# Fitting an antibody to the strands and loops of an Ig-like domain

An exposed protein surface poses a chemical problem: a binder must cover its greasy side chains while giving its polar groups partners to replace the water they lose. Here the target is an Ig-like domain-containing protein from Nonomuraea, and the binder is an antibody Fv. All structures and changes in binding described here are predictions, not measurements.

Target sequence: MVGWCIAVLGAAMLAAPSTQAAGGYICVTGEFSQGRVSAENCAGNGLRDVTVIIWYGDAGTYTCRNATFYPLASHLEATGCAV

Starting design: VH: QVQLPESGPRLVKPSETLSLTCSVSGESVSSGNNWWTWIRQHPGKGLEWIGNIYRGGKTNYSPSLKTRLTISIDTSKNQFYLRLNSATAADTAVYYCARDHFDKSAVSLTKIGFDVWGQGTTVTVSS VL: DIVMTQSPLSLPVTPGEPASISCRSSQSLLMSFGVTPLDWYLQKPGQSPQLLIYLVSNRASGVPDRFSGSGSGTYFTLKISRVEAEDVGVYYCMQSSHFPPTFGQGTKVEIK

In silico complex, binder last:
Amino acid sequence: MVGWCIAVLGAAMLAAPSTQAAGGYICVTGEFSQGRVSAENCAGNGLRDVTVIIWYGDAGTYTCRNATFYPLASHLEATGCAV
Amino acid sequence: QVQLPESGPRLVKPSETLSLTCSVSGESVSSGNNWWTWIRQHPGKGLEWIGNIYRGGKTNYSPSLKTRLTISIDTSKNQFYLRLNSATAADTAVYYCARDHFDKSAVSLTKIGFDVWGQGTTVTVSS
Amino acid sequence: DIVMTQSPLSLPVTPGEPASISCRSSQSLLMSFGVTPLDWYLQKPGQSPQLLIYLVSNRASGVPDRFSGSGSGTYFTLKISRVEAEDVGVYYCMQSSHFPPTFGQGTKVEIK
């Protein structure tokens, strides 16, 4: 396991809420239901094992196994999500 | 440049519906970077957040007002609206609309807050 | 709802002197992703509120650098290094970490 990278990146992600650089998204609004996140006006990147932060709606921080980002709409669909 | 004038009746009778309009200019209400917000200020008191609306019609309502409150948006008129049913004297206030703004890039999102306000409109609920 | 408590409620000042306003929240405002949406607004006489400070310490566009914000957790401070006559009005802190957003009761700053 890349525990060194996870520990350092984990501290960096917590200390620098710009999760956009660490395989994640931060979104203006979104909804969480049945392990899925549907979010709008997101910044970030990543396809697998991403952190998704939602400001409004179902606000919070989610960990998702898979993510599909639609850049023209700035829309995110993520699955395998847990709080 | 962005302006948010409020309009609507200044006097409302008890039990009637308080209805206000926020007319947005200089920016589209369909912007994904903003929530469109109603805030009120009771005479001689502080500010109270009422609720907001996002493009596409999603809303959040203050729990204290939720049962009486409807906020709606009309993209063709570039306006959003407040309806507060069953008005009482406690609803007498100056009502503001405000933009809850986010600064977004491809890789970052920062919540700025209420960076543009309307001029406010006074509504009196009195028999 | 999160209670925001400001102190003092009235602050008479002499131009050129520093001023300080505190704001306490009934719960921590730190969010799970490391930001604290604690804002300061100024309402000048006869005007709508205007944003001064967002996210604890960031000055909004056009706000002079004599205004500064600081704090964390449950305690926050707005400072004016040298008060000017145009700084009079009511100052409000506001949190948006917890739903619904809530404001402090206001601090009236006036020239004595």
């Amino acid at each position: 396991m890349v525990g060194w990278c996870i520990a350092v990146l984990g501290a960096a992600m917590l200390a620098a809420p710009s999760t956009q650089a660490a395989g994640g998204y931060i979104c203006v609004t979104g909804e969480f239901s049945q392990g899925r996140v549907s979010a709008e006006n997101c910044a970030g990147n990543g396809l697998r094992d991403v952190t998704v932060i939602i400001w409004y709606g179902d606000a919070g921080t989610y960990t998702c196994r898979n993510a599909t980002f639609y850049p023209l709409a700035s829309h995110l669909e993520a699955t395998g999500c847990a709080v | 440049q962005v302006q948010l004038p409020e309009s609507g009746p200044r006097l409302v009778k008890p039990s009637e519906t308080l209805s206000l309009t926020c007319s947005v200019s200089g920016e589209s209400v369909s912007s994904g970077n903003n929530w469109w917000t109603w805030i009120r200020q009771h005479p001689g008191k502080g500010l109270e957040w009422i609720g907001n609306i996002y493009r596409g019609g999603k809303t959040n309502y203050s729990p204290s007002l939720k049962t009486r409150l409807t906020i709606s948006i009309d993209t063709s008129k570039n306006q959003f609206y407040l309806r507060l049913n069953s008005a009482t004297a406690a609803d007498t206030a100056v009502y503001y609309c405000a933009r809850d703004h986010f600064d977004k890039s491809a890789v970052s999102l920062t919540k700025i807050g209420f960076d543009v306000w309307g001029q406010g409109t006074t509504v009196t609920v009195s028999s | 709802d999160i209670v925001m408590t400001q102190s003092p409620l009235s602050l008479p000042v002499t131009p050129g002197e520093p001023a300080s306003i505190s704001c306490r929240s009934s719960q921590s405002l730190l969010m799970s992703f490391g930001v604290t949406p604690l804002d300061w607004y100024l309402q000048k006489p006869g005007q709508s509120p205007q944003l001064l400070i967002y996210l604890v310490s960031n000055r909004a566009s056009g706000v002079p650098d004599r205004f500064s914000g600081s704090g964390s957790g449950t305690y926050f401070t707005l400072k004016i290094s040298r008060v000017e006559a145009e700084d009079v009005g009511v100052y409000y802190c506001m949190q948006s970490s917890h739903f619904p957003p809530t404001f402090g009761q206001g601090t009236k700053v006036e020239i004595k």

Numbering is sequential along each chain. Binder residues are marked HC (heavy chain) or LC (light chain), and unmarked residues belong to the target. Each step is compared with the working design, the best so far.

## CDR-H3 and the light-chain loops

Step 1. What does HC F102Y, in CDR-H3, do to binding?

Result: The design is predicted to bind worse. HC Phe102 packs against Val28, Trp55 and Tyr56, whereas the tyrosine loses Tyr56. The pose shifts and, despite new packing elsewhere, HC Gly32 and HC Asn33 lose their hydrogen bonds to Asn41. The added hydroxyl probably fits poorly in this hydrophobic patch.

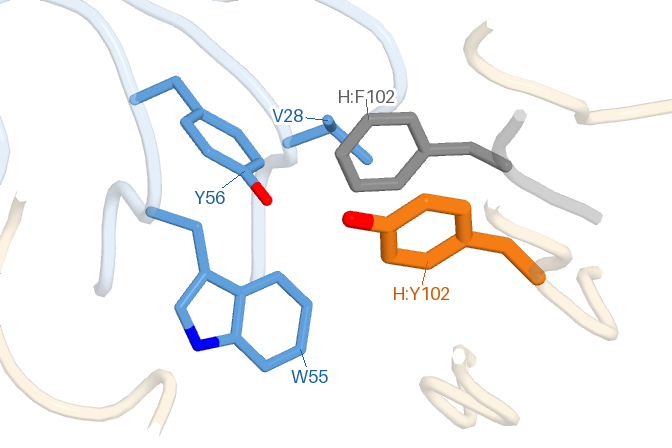
HC F102Y beside Val28, Trp55 and Tyr56, with the old side chain gray, the new one orange and target residues blue. These views use one predicted model apiece and draw its polar contacts as dashes; the text follows the consensus of the predictions, so the two can differ.

Step 2. How does the pair HC K104T/LC S32H fare?

Result: Predicted affinity is lower. HC Lys104 lies against Asn41, Cys42 and Ala43, but threonine makes no lasting contact. In CDR-L1, histidine trades the serine's hydrogen bond to Thr61 for packing on Thr51, Ile53 and Thr61. The pose moves, pulling HC Tyr54 off Val28 and Thr29. Neither edit can be blamed alone.

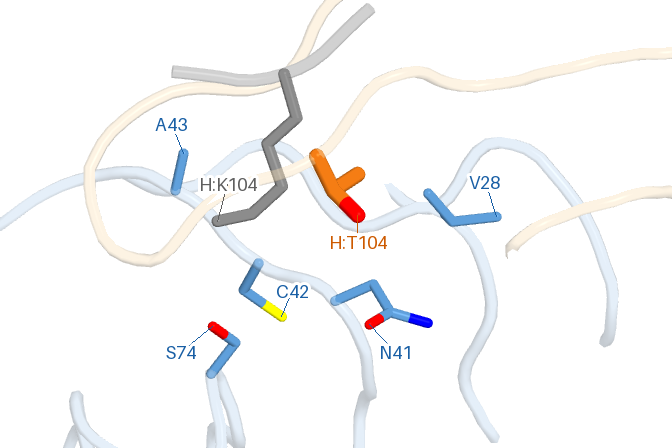
HC K104T with Val28, Asn41, Cys42, Ala43 and Ser74.

Step 3. What follows from LC H98Q, in CDR-L3?

Result: The edit is predicted to be beneficial and enters the working design. Neither side chain holds a steady contact with the target, and HC Leu109 loses its packing on Trp55, so the contacts do not explain the gain.

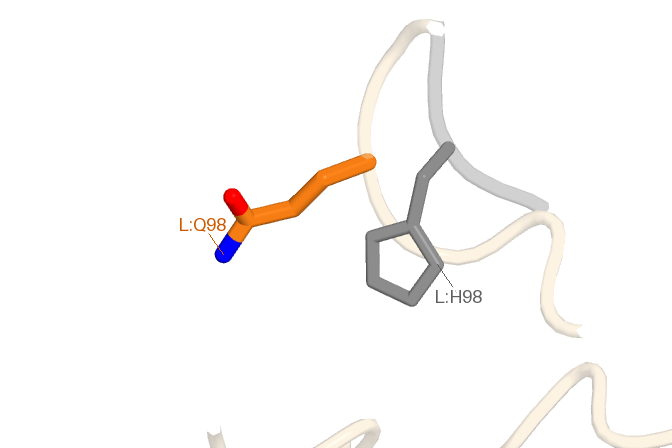
LC H98Q, with no target residue near enough to draw.

Step 4. What happens when HC D100N removes a charge from CDR-H3?

Result: The edit is predicted to be neutral, and HC Asp100 stays. Asparagine keeps the hydrogen bond to Tyr56, though not the packing against it. That bond apparently does not need a charged partner.

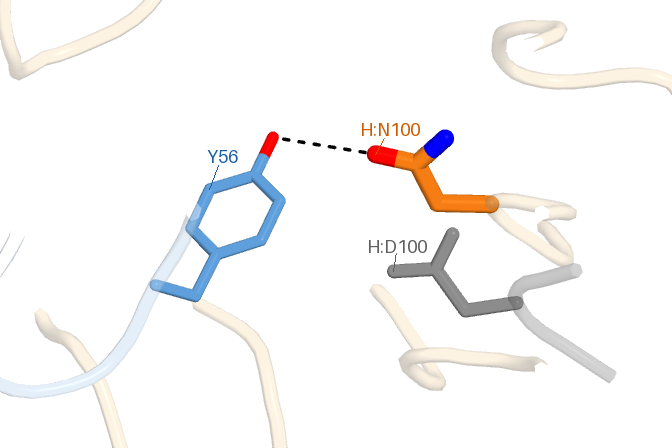
HC D100N beside Tyr56.

Step 5. How does LC V35I, in CDR-L1, affect binding?

Result: The design is predicted to bind more tightly, and the edit is kept. Both residues rest against Trp55. Isoleucine keeps valine's branched shape and adds a carbon, which plausibly fills the space beside the ring more completely.

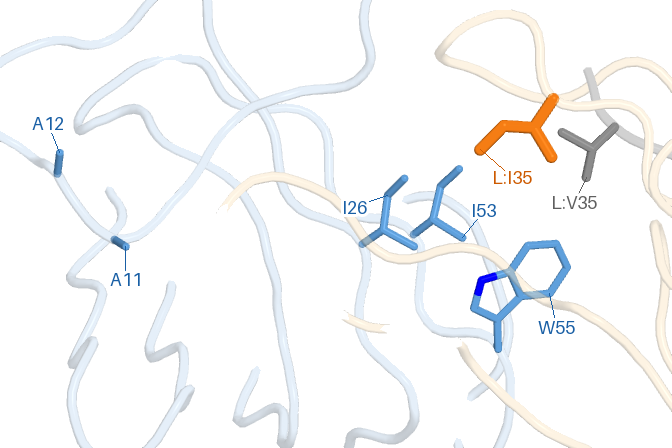
LC V35I with Ile26, Ile53 and Trp55.

Step 6. What is the effect of HC K104L?

Result: The predicted effect is negative. In the working design, HC Lys104 packs on Asn41 and Cys42 and hydrogen-bonds to Ser74. Leucine touches only Asn41 and has no group to make that bond, although these losses may not be the whole cause.

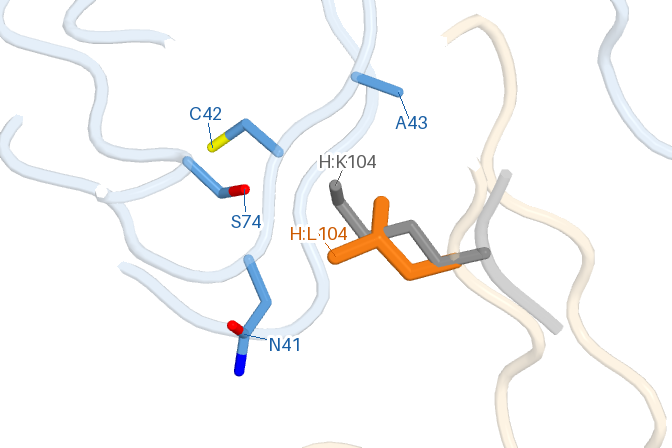
HC K104L with Asn41, Cys42, Ala43 and Ser74.

Step 7. What comes of LC S32A/F99L, in CDR-L1 and CDR-L3?

Result: Predicted affinity is higher, and both edits are carried forward. LC Ser32 by now packs on Ile53, as does the alanine. LC Phe99 has no stable contact, while leucine reaches Tyr56 and Ala59. The more flexible side chain may fit better there, but the pairing leaves the credit unassigned.

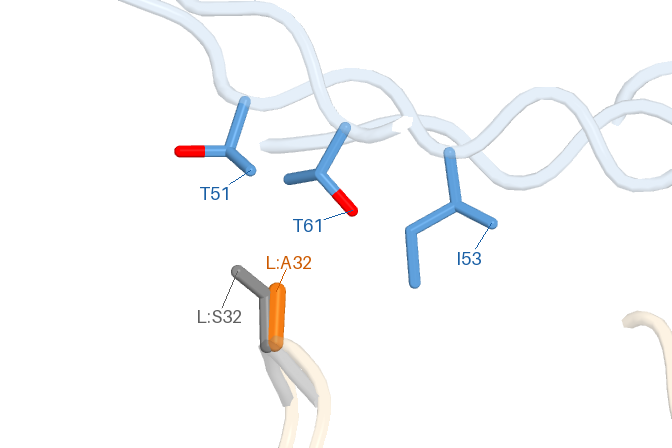
LC S32A with Thr51, Ile53 and Thr61.

## The CDR-H3 tip and CDR-L1

Step 8. How does HC A106V fare?

Result: Predicted binding is about the same, and the working design stands. Alanine and valine both merely graze Ala43, so the extra methyl groups seem to find little to cover.

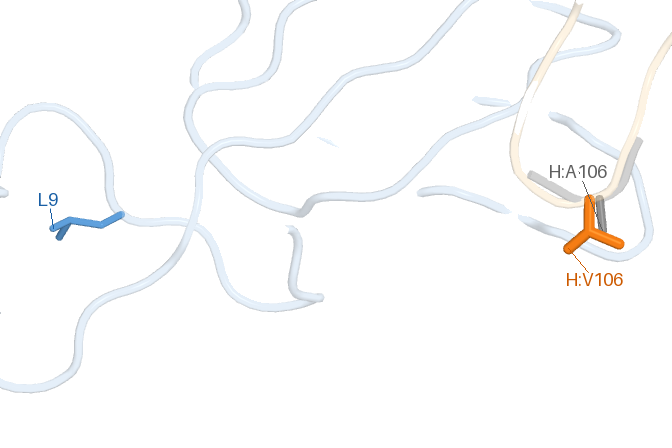
HC A106V near Leu9.

Step 9. What about HC V107M, one position along?

Result: The predicted effect is negligible, and the edit is left out. Valine brushes Ala43 and Gly44. The longer methionine also reaches Asn45, but every contact remains faint.

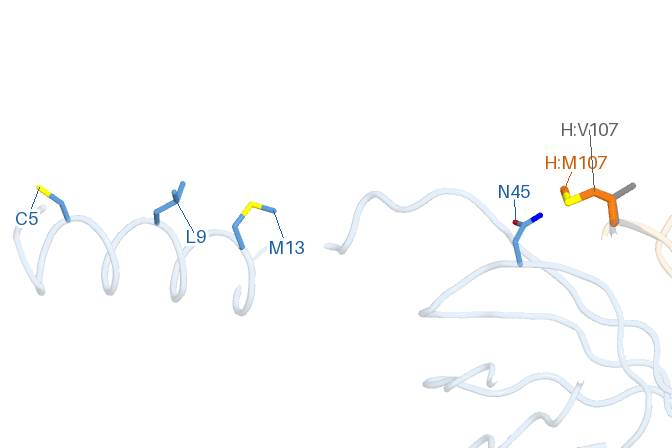
HC V107M with Cys5, Leu9, Met13 and Asn45.

Step 10. What does HC K104V do?

Result: The edit is predicted to be neutral, so the lysine remains. Like leucine, valine keeps Asn41 and gives up Cys42 and the Ser74 hydrogen bond. That bond therefore looks dispensable here. The contacts do not explain why leucine fares worse, and the two are tried in different working designs.

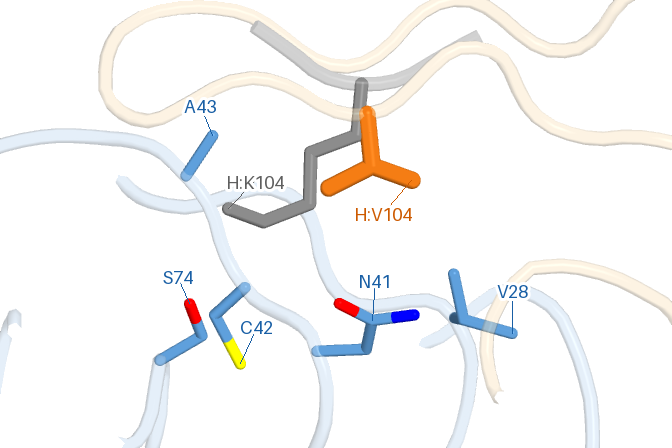
HC K104V with Val28, Asn41, Cys42, Ala43 and Ser74.

Step 11. How does binding respond to LC A32P?

Result: Predicted affinity barely moves, and the alanine is retained. Proline adds Thr51 and Thr61 to the existing contact with Ile53. Touching more residues does not necessarily improve a design.

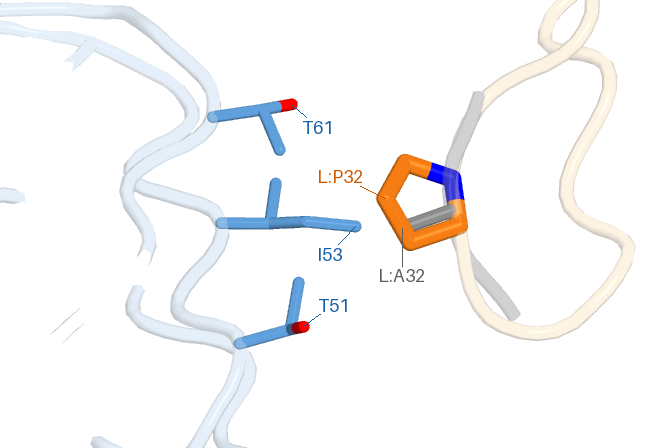
LC A32P with Thr51, Ile53 and Thr61.

Step 12. What does an aromatic ring do in HC V107Y?

Result: The design is predicted to bind about as well, and the edit is not kept. Tyrosine skims Ala43 and Gly44 just as valine does, while HC Lys104 slips off Cys42.

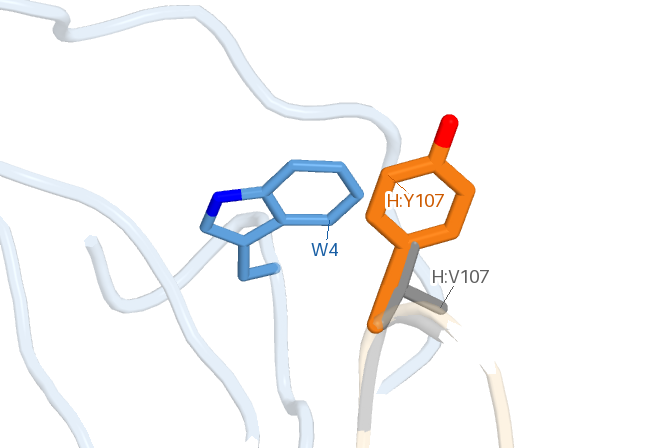
HC V107Y near Trp4, with the old binder laid onto the new pose.

## The heavy-chain loops and CDR-L1

Step 13. What happens when HC N52G removes a CDR-H2 side chain?

Result: The edit is predicted to be neutral and is set aside. A faint contact with Tyr56 disappears, and HC Trp35 moves its hydrogen bond from the Val28 backbone to Thr29. HC Tyr54 and HC Lys58 gain packing while HC Lys104 loses some, so the changes may cancel.

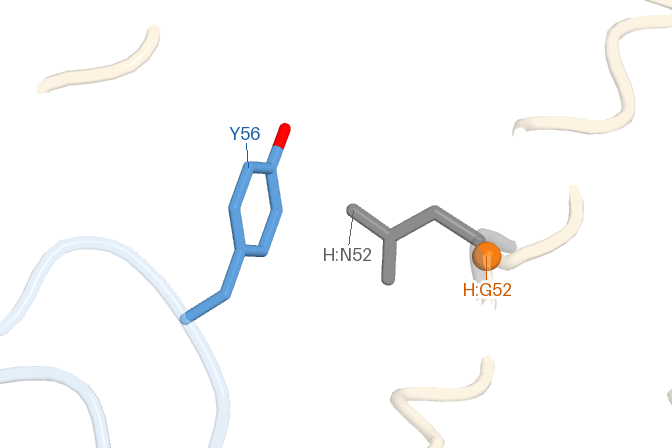
HC N52G beside Tyr56.

Step 14. How does adding a charge to CDR-H1 with HC N33D fare?

Result: Predicted affinity is essentially unchanged, and the asparagine stays. Either side chain hydrogen-bonds to Asn41, whose amide can donate to both. HC Lys104 again loses Cys42.

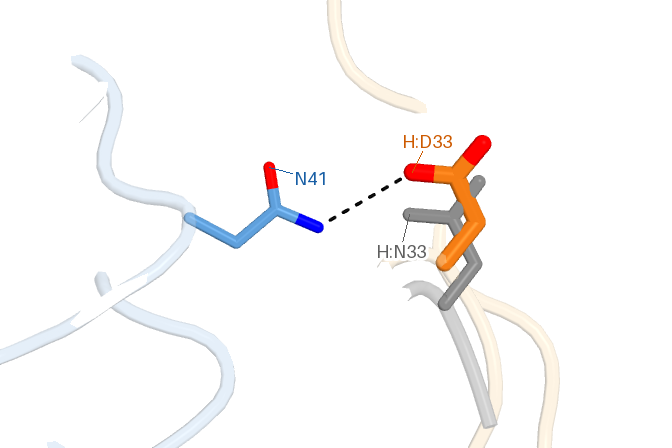
HC N33D beside Asn41.

Step 15. What is the effect of LC A32F?

Result: The design is predicted to bind neither better nor worse, so the alanine stays. The ring packs on Thr51 instead of Ile53, and HC Asn33 loses its hydrogen bond to Asn41. Bulk seems tolerated here but brings no net gain.

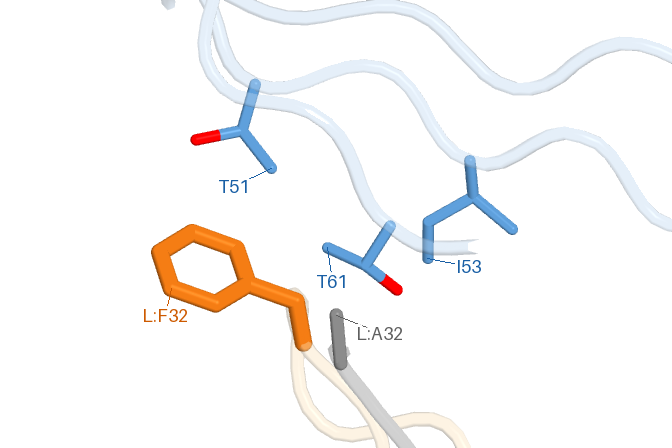
LC A32F with Thr51, Ile53 and Thr61.

Step 16. What does HC V107F do?

Result: It is predicted to be neutral and is not adopted. Phenylalanine, like valine, only brushes Ala43 and Gly44. With methionine and tyrosine behaving similarly, this position appears to lie at the rim of the interface.

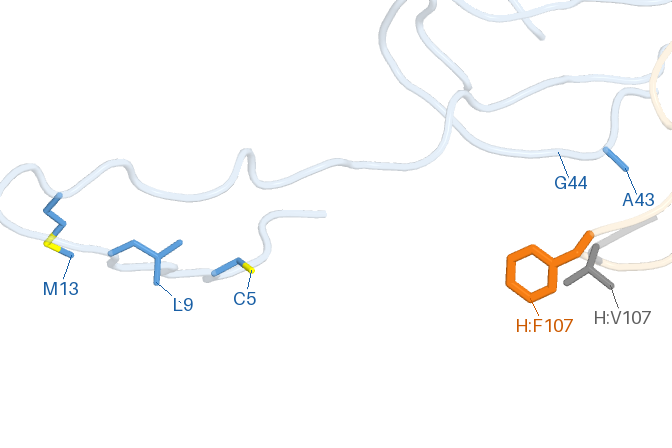
HC V107F with Cys5, Leu9, Met13, Ala43 and Gly44.

## The whole interface

The best design carries LC S32A/V35I/H98Q/F99L with an unchanged heavy chain, and is predicted to bind far better than the starting design.

Final design: VH: QVQLPESGPRLVKPSETLSLTCSVSGESVSSGNNWWTWIRQHPGKGLEWIGNIYRGGKTNYSPSLKTRLTISIDTSKNQFYLRLNSATAADTAVYYCARDHFDKSAVSLTKIGFDVWGQGTTVTVSS VL: DIVMTQSPLSLPVTPGEPASISCRSSQSLLMAFGITPLDWYLQKPGQSPQLLIYLVSNRASGVPDRFSGSGSGTYFTLKISRVEAEDVGVYYCMQSSQLPPTFGQGTKVEIK

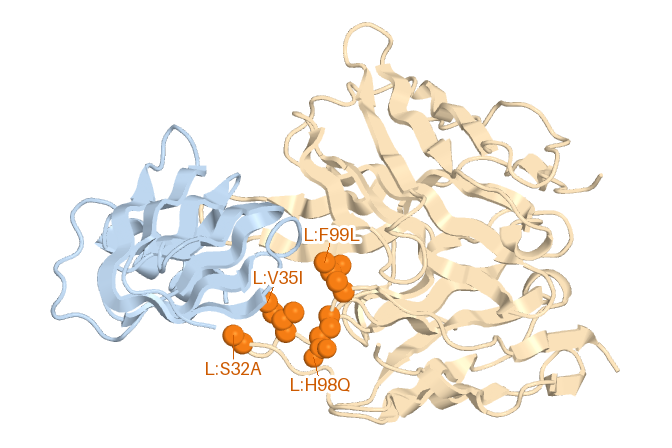
The final complex, with the target pale blue, the binder pale orange and side chains that differ from the start as orange spheres.

The predictions favor close, largely nonpolar packing around Trp55, Tyr56 and the strand residues Ile26, Val28 and Ile53. HC Phe102 sits centrally, supported by HC Trp35, HC Tyr54, HC Leu109 and HC Lys111. LC Met31, LC Phe33, LC Ile35 and LC Pro37 extend the cover, with isoleucine preferred to valine at LC 35. Glutamine is favored at LC 98 for reasons the contacts do not reveal, and LC Leu99 is favored as part of a pair with LC Ala32.

Polar partners complete the modelled interface. HC 100 hydrogen-bonds to Tyr56 and HC 33 to Asn41, and either aspartate or asparagine serves at each. HC Lys58 forms a salt bridge with Glu31, though no step tests it.

The predictions disfavor tyrosine at HC 102, leucine at HC 104 and the pair HC K104T/LC S32H, and they offer no reward for the larger side chains tried at HC 106, HC 107 or, beyond alanine, LC 32.